# Side-chain changes in a minibinder against a phage tail assembly chaperone

The binder covers a patch of short helices, loops and strand on a bacterial phage tail assembly chaperone protein (E, or 41 or 14). Leucine and aromatic side chains sit there among polar and charged ones. The 78-residue binder meets this surface mainly with its first helix, and its third helix reaches the edge.

Target sequence: MAYQIEVKQIKPFPVAEFEVTVSGKTQTTHIVSLEESYFKKLTEGRITAEKLVYLSFEFLLDREPNTSILKRFNLREINHYFPEYENEIVTMF

Starting binder sequence: NNNGIASEEEMERFERYFGWLVYSFEFEDPDHPNFEEILERLEEVFEEYKELFETGRVDDFEEGLAEFQDRLEEVIAQ

Structure prediction before any mutation:
Amino acid sequence: MAYQIEVKQIKPFPVAEFEVTVSGKTQTTHIVSLEESYFKKLTEGRITAEKLVYLSFEFLLDREPNTSILKRFNLREINHYFPEYENEIVTMF
Amino acid sequence: NNNGIASEEEMERFERYFGWLVYSFEFEDPDHPNFEEILERLEEVFEEYKELFETGRVDDFEEGLAEFQDRLEEVIAQ
Repeated sequence: MAYQIEVKQIKPFPVAEFEVTVSGKTQTTHIVSLEESYFKKLTEGRITAEKLVYLSFEFLLDREPNTSILKRFNLREINHYFPEYENEIVTMF
Repeated sequence: NNNGIASEEEMERFERYFGWLVYSFEFEDPDHPNFEEILERLEEVFEEYKELFETGRVDDFEEGLAEFQDRLEEVIAQ
């Protein structure tokens, strides 16, 4: 399934929030929170926060449809449910 | 209709969504004053929809899943 992913930051750090719209068979909207410490830990400044969230949704959509993604979650929760996330996402920068 | 019973993959999606939502609730609000009460209500909604999916009482899995998700959000918002 091909998806279109749109990411818009709606709150600034230290706990940023992003509105993510995923368009596929149906359209879903998600609110993703991201702590500055986690962002810096993962990226070491190599990409923007919006790009990190975008790539994270590509990661998730490779594994599940958009209708299975939570409506609201913190980005670091992904690694709990997909333990490979942190190792794989850093290869996608 | 093909009896409406959710497939194995659909049931796995349903159950994983619930597990993630509970984890997320604990993560986002670990000191919630009604945590145990809300958790019990979330589990009640889960069991209700599990039975609906297992007995073919939902015409369309995606619509049933969306309804389930809305019910969970209502419980958390209390």

All structures and outcomes here come from computation, and none has been measured. Each candidate changes binder residues in the running best, which is initially the starting design.

## Candidate 1: L21->W, E28->I, D70->E, E73->Q

On helix 1, binder L21 rests against target L70, and E28 lies near the like-charged target E77. On helix 3, D70 and E73 graze target K71. The set is flagged for a possible loss of predicted affinity.

W21 still meets target L70, and I28 lies against target R72 and F73. Positions 70 and 73 drift out of contact, and binder R13 loses its hydrogen bond to target T67. These losses may outweigh the relief of charge repulsion.

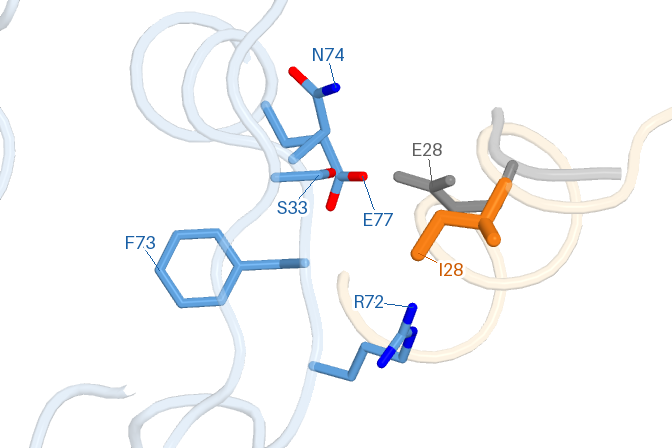
E28->I near target R72, F73 and E77, with the old side chain gray, the new one orange and target residues blue. Only one of the repeated predictions is pictured each time, with dashes for its possible hydrogen bonds; the discussion ignores those that don't recur across predictions.

## Candidate 2: Y17->F, W20->R, L21->V, Y23->V

All lie on helix 1. Binder Y17 contacts target S68 and L70, L21 shares that leucine, and Y23 covers target E77, H80 and Y81. W20 reaches target L60, L70, F73 and Y81 and hydrogen bonds to E77. If tested, this candidate is expected to come out far behind the running best.

R20 gains a salt bridge to target E64 and F17 keeps its partners, but both valines reach less of the surface. Binder G19 also loses its backbone hydrogen bond to target Y81. Thinner nonpolar packing is a likely cause.

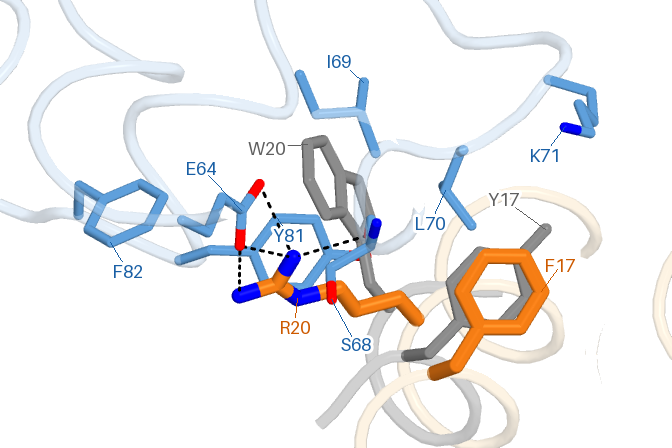
W20->R and Y17->F with target E64, S68, L70 and Y81.

## Candidate 3: R13->N, E28->Q, E62->K, E73->H

Binder R13, on helix 1, touches target P65 and hydrogen bonds to T67 and S68. E62, on helix 3, also bonds to target T67, while E28 neighbors target E77 and E73 skims target K71. Judged against the running best, the set confers diminished binding in the model.

Q28 now bonds to target E77, and H73 remains marginal. However, N13 only leans on target P65 and S68, and K62 turns to target T26. Losing both bonds to T67 plausibly contributes.

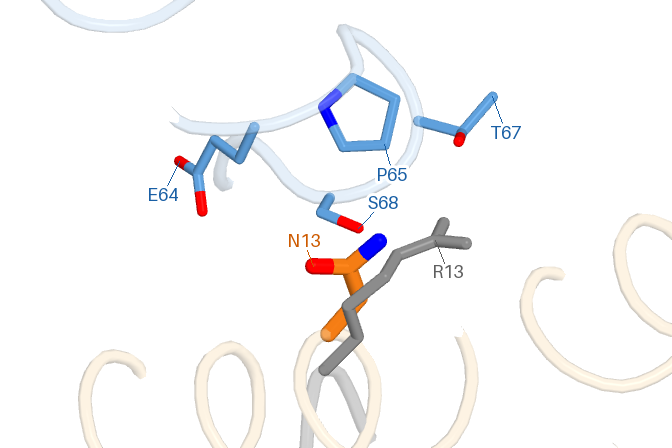
R13->N beside target P65, T67 and S68.

## Candidate 4: E62->R

This change reverses the charge of a binder residue that hydrogen bonds to target T67. The prediction flags a possible affinity loss.

R62 sits near the positively charged target K25, and neither it nor binder R13 bonds to target T67. The glutamate probably suits both the threonine hydroxyl, as an acceptor, and the nearby positive charge.

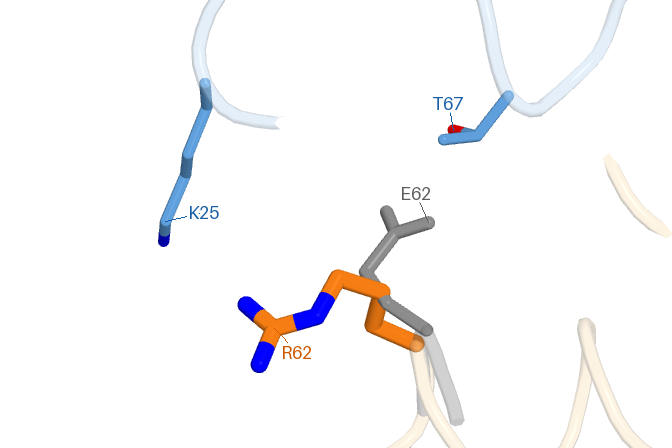
E62->R with target K25 and T67.

## Candidate 5: Y17->F, S24->W, E28->W, E73->L

Binder Y17 lies against target S68 and L70. On the same helix, S24 hydrogen bonds to target E77 with E28 close by, and on helix 3, E73 brushes target K71. In a test, this candidate is predicted to trail the running best by a wide margin.

The binder can no longer be placed reliably, so no contacts can be read. Tryptophan may be too large for the serine's site, though that change is not isolated.

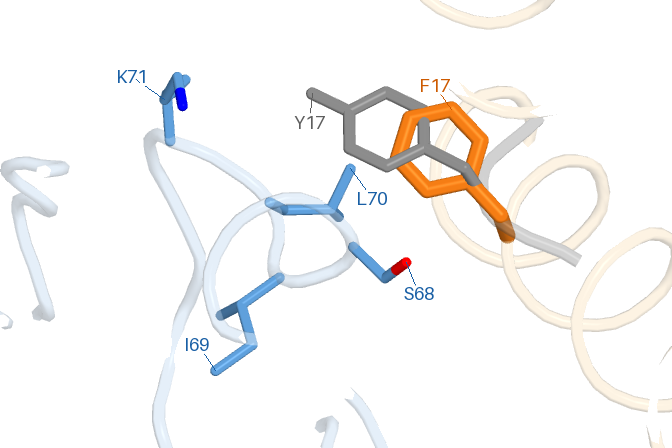
Y17->F with target S68, I69, L70 and K71.

## Candidate 6: Y23->V, F27->Y

Both rings project from helix 1, binder Y23 onto target E77, H80 and Y81, and F27 onto target N74, R76 and E77. Relative to the running best, the pair confers weaker predicted binding.

V23 retains only target Y81, and Y27 just grazes target R76. A short, branched valine probably cannot span the surface that tyrosine covers, although either change could be responsible.

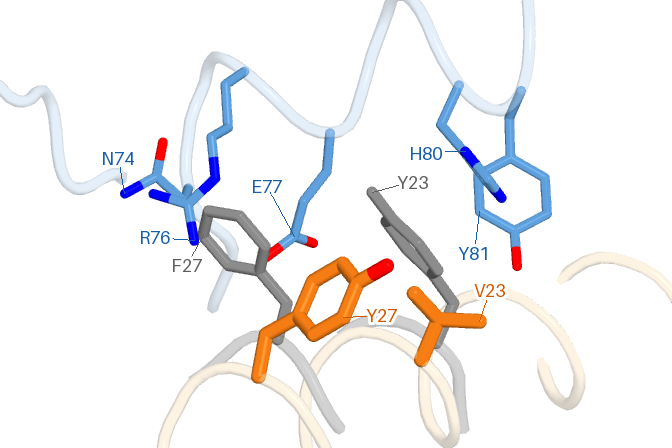
F27->Y and Y23->V with target N74, R76, E77, H80 and Y81.

## Candidate 7: Y17->S

This change removes the binder ring that lies over target S68 and L70. It is flagged for a possible large drop in predicted affinity.

S17 scarcely reaches target L70. Serine keeps a hydroxyl but has little nonpolar surface, which suggests that the ring is needed to cover this stretch of the target.

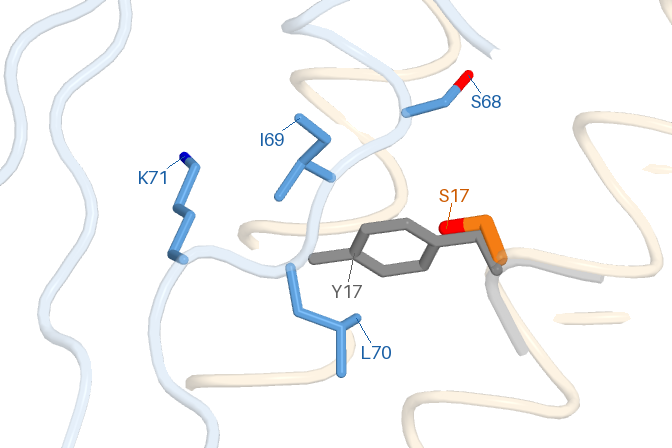
Y17->S beside target S68 and L70.

## Candidate 8: W20->M

Binder W20 sits among target L60, L70, F73 and Y81, with a hydrogen bond to target E77 and a backbone bond to Y81. If tested, the methionine variant is expected to come out ahead, and it becomes the running best.

M20 keeps target L70 and Y81, including the backbone bond, and gives up the rest. Binder R13 also leaves target P65. A flexible nonpolar chain may fit more easily than a rigid indole, but the contacts alone do not explain the gain.

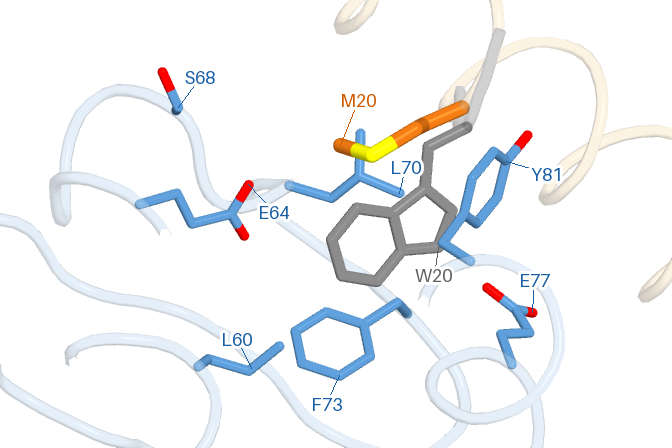
W20->M among target L60, L70, F73, E77 and Y81.

## Candidate 9: Y23->E, E73->K

Binder Y23 covers target E77, H80 and Y81, and E73 lightly touches target K71. Judged against the running best, these changes greatly diminish modelled binding.

No dependable complex emerges. Each change would put a charge near a like one, E23 by target E77 and K73 by target K71, so repulsion may compound the loss of the ring.

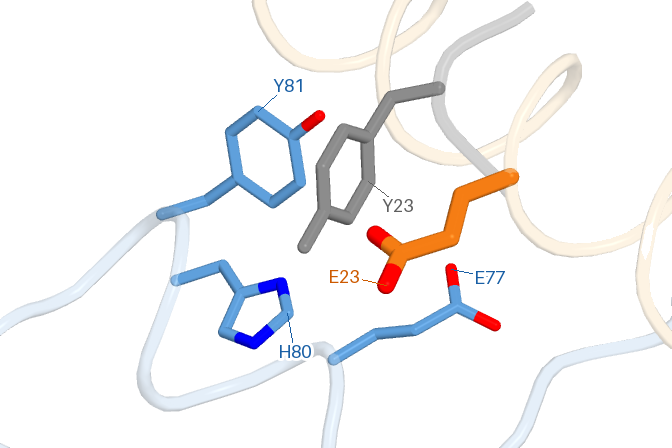
Y23->E with target E77, H80 and Y81.

## Candidate 10: M20->W, S24->K, E28->F, E62->Y

Binder M20 contacts target L70 and Y81. S24 hydrogen bonds to target E77, E28 to the backbone of target N74, and E62 to target T67. The flag here is for a possible large loss of computed affinity.

The binder's position again becomes uncertain. Since the starting design accommodates W20, suspicion falls more on the other changes, which put larger side chains in place of hydrogen-bonding ones.

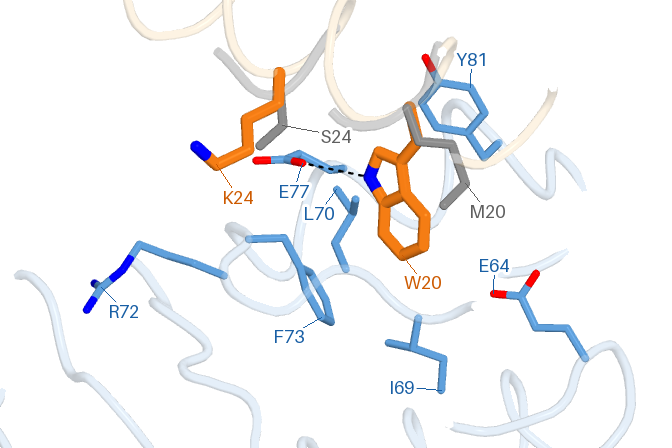
M20->W and S24->K with target L70, F73, E77 and Y81.

## Candidate 11: L65->I, Q69->Y

On helix 3, binder L65 skims target T67, and Q69 hydrogen bonds to that threonine's backbone. If tested, the pair is predicted to fall well behind the running best.

I65 has no lasting contact, and Y69 lies against target T67 and S68 without the bond. Ring packing seems a poor substitute for the amide, though the β-branched isoleucine may also unsettle the helix.

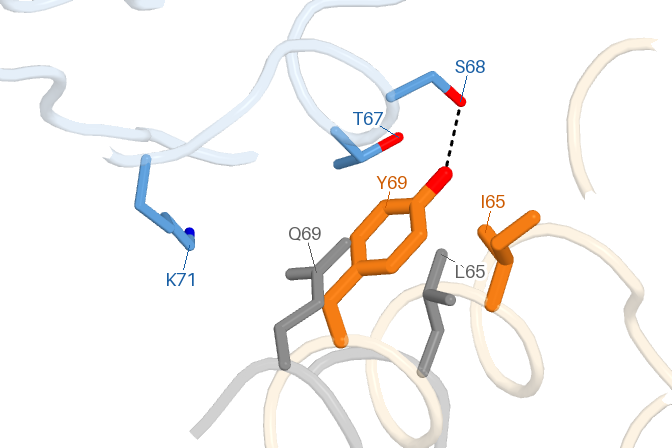
Q69->Y and L65->I near target T67, S68 and K71.

## Candidate 12: Q69->E

This change converts the binder amide that bonds to the backbone of target T67 into a carboxylate of similar size. Against the running best, it confers reduced predicted binding.

E69 forms a salt bridge with target K71 instead. Unlike glutamine, a glutamate side chain cannot donate a hydrogen bond, and a surface ion pair apparently does not repay the lost backbone contact.

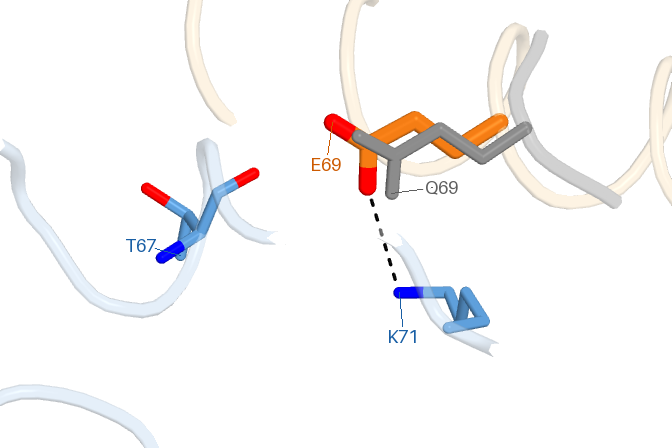
Q69->E with target T67 and K71.

## Candidate 13: R41->Q, Y49->F, D60->G, E63->A

Binder R41 and Y49 lie on helix 2, D60 in a loop and E63 on helix 3, and none consistently touches the target. The set is flagged for a possible gain in predicted affinity and is carried forward.

The new residues also stay clear of the target, but binder Y17 gains a hydrogen bond to the backbone of target K71. The effect is presumably indirect, perhaps through the binder's fold, and cannot be assigned to one change.

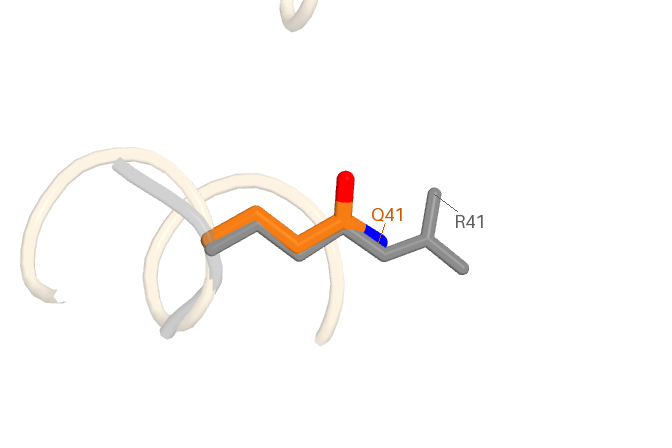
R41->Q, with no target residue near enough to be shown.

## Candidate 14: F27->Q, E47->L

Binder F27 rests on target N74, R76 and E77, while E47, on helix 2, has no stable target partner. If tested, the pair is expected to finish ahead, so both changes enter the running best.

Q27 only brushes target R76 and E77, and L47 remains off the interface. Binder E28 trades its bond to the backbone of target N74 for a salt bridge with R76. Removing the ring may make room for this pairing, although L47 could also contribute.

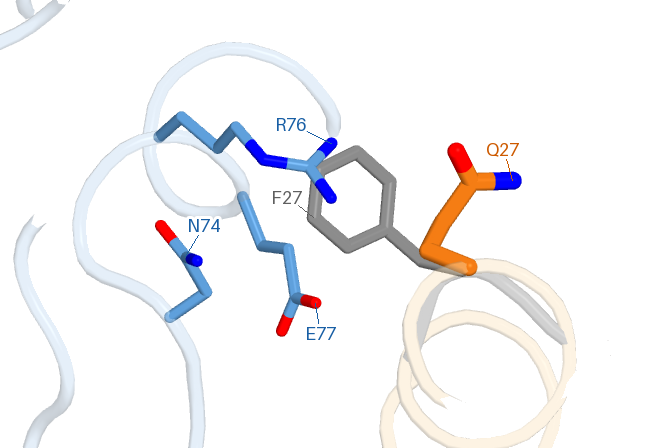
F27->Q beside target N74, R76 and E77.

## Candidate 15: E62->N, L65->H

Binder E62 hydrogen bonds to target T67, which L65 touches lightly. Judged against the running best, the pair lowers computed binding.

The shorter N62 loses contact, and H65 only skims target T67 and S68. Binder R13 gives up its bonds to both, and Y17 its bond to target K71. Together with candidate 4, this suggests that E62 helps hold R13 in place.

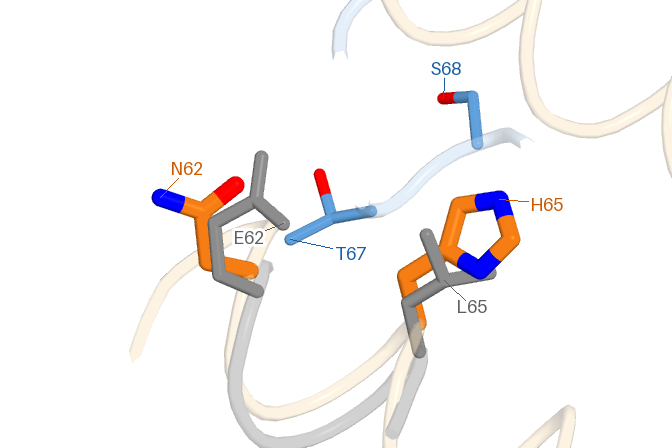
L65->H and E62->N near target T67 and S68.

## Candidate 16: R13->Y, E28->R

Binder R13 bonds to target T67 and S68. E28 touches target N74 and pairs with R76, close to E77. The prediction flags these changes for a possible affinity loss.

Y13 lies across target E64, P65 and S68, and R28 barely reaches target R72. The bonds of binder Y17 and M20 to target K71 and Y81 also disappear. Losing polar anchors at both ends of helix 1 may shift its seating.

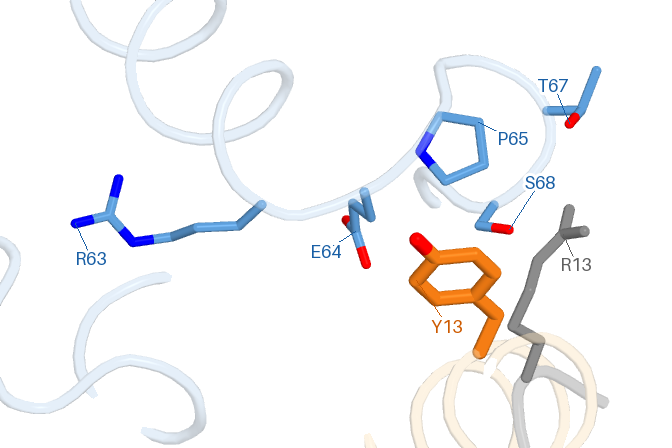
R13->Y with target E64, P65, T67 and S68.

## Candidate 17: R13->S

This change shortens the binder side chain that hydrogen bonds to target T67 and S68. In a test, it is expected to land far behind the running best.

S13 keeps only the bond to target S68. Arginine's reach and multiple donors probably let it bridge both residues, which asparagine and tyrosine also fail to do.

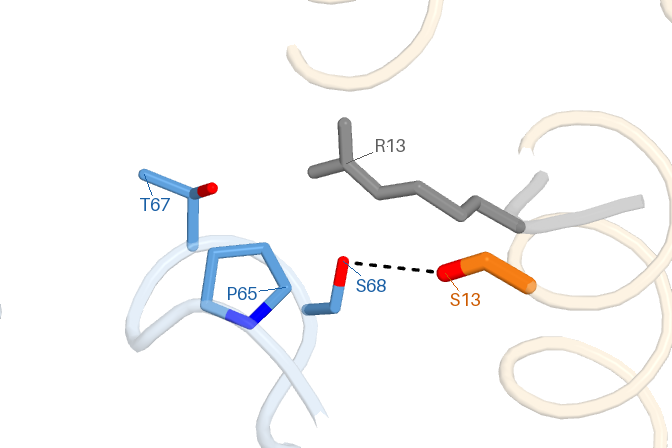
R13->S beside target P65, T67 and S68.

## The final design

The best design overall is candidate 14, which carries W20->M, F27->Q, R41->Q, E47->L, Y49->F, D60->G and E63->A. Its interface is modelled with confidence, and its predicted binding is far better than that of the starting design.

Final binder sequence: NNNGIASEEEMERFERYFGMLVYSFEQEDPDHPNFEEILEQLEEVFLEFKELFETGRVDGFEAGLAEFQDRLEEVIAQ

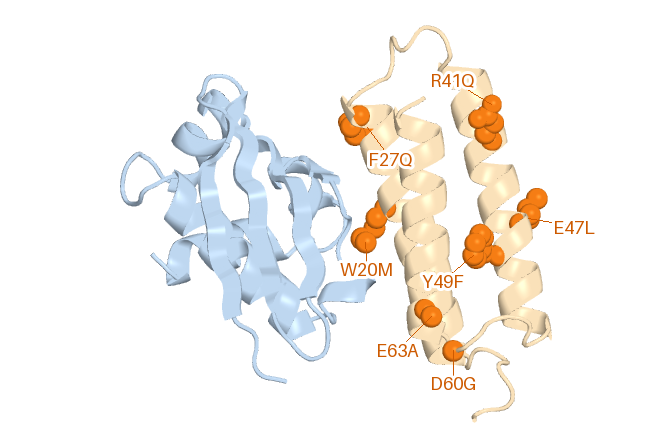
The final complex, with the target pale blue, the binder pale orange and side chains that differ from the start as orange spheres.

## What the target wants from a binder

The predictions favor nonpolar cover over target L70 and Y81. This means a ring at binder position 17 and methionine in preference to tryptophan at 20. L21 and Y23 appear worth keeping, though neither is changed alone.

Around target T67 and S68, they favor specific hydrogen bonds from a long donor at binder position 13, a glutamate at 62 and a neutral amide at 69. Near target R76 and E77, the favored design has a small hydroxyl at 24, glutamine at 27 and an acid at 28, on evidence from combined changes.

The predictions argue against serine at binder positions 13 or 17, positive charge at 62 and, less certainly, bulk at 24 or acid at 23. Extra packing or a new salt bridge is not reliably favored when it displaces a hydrogen bond to target T67, whereas changes away from the interface can help.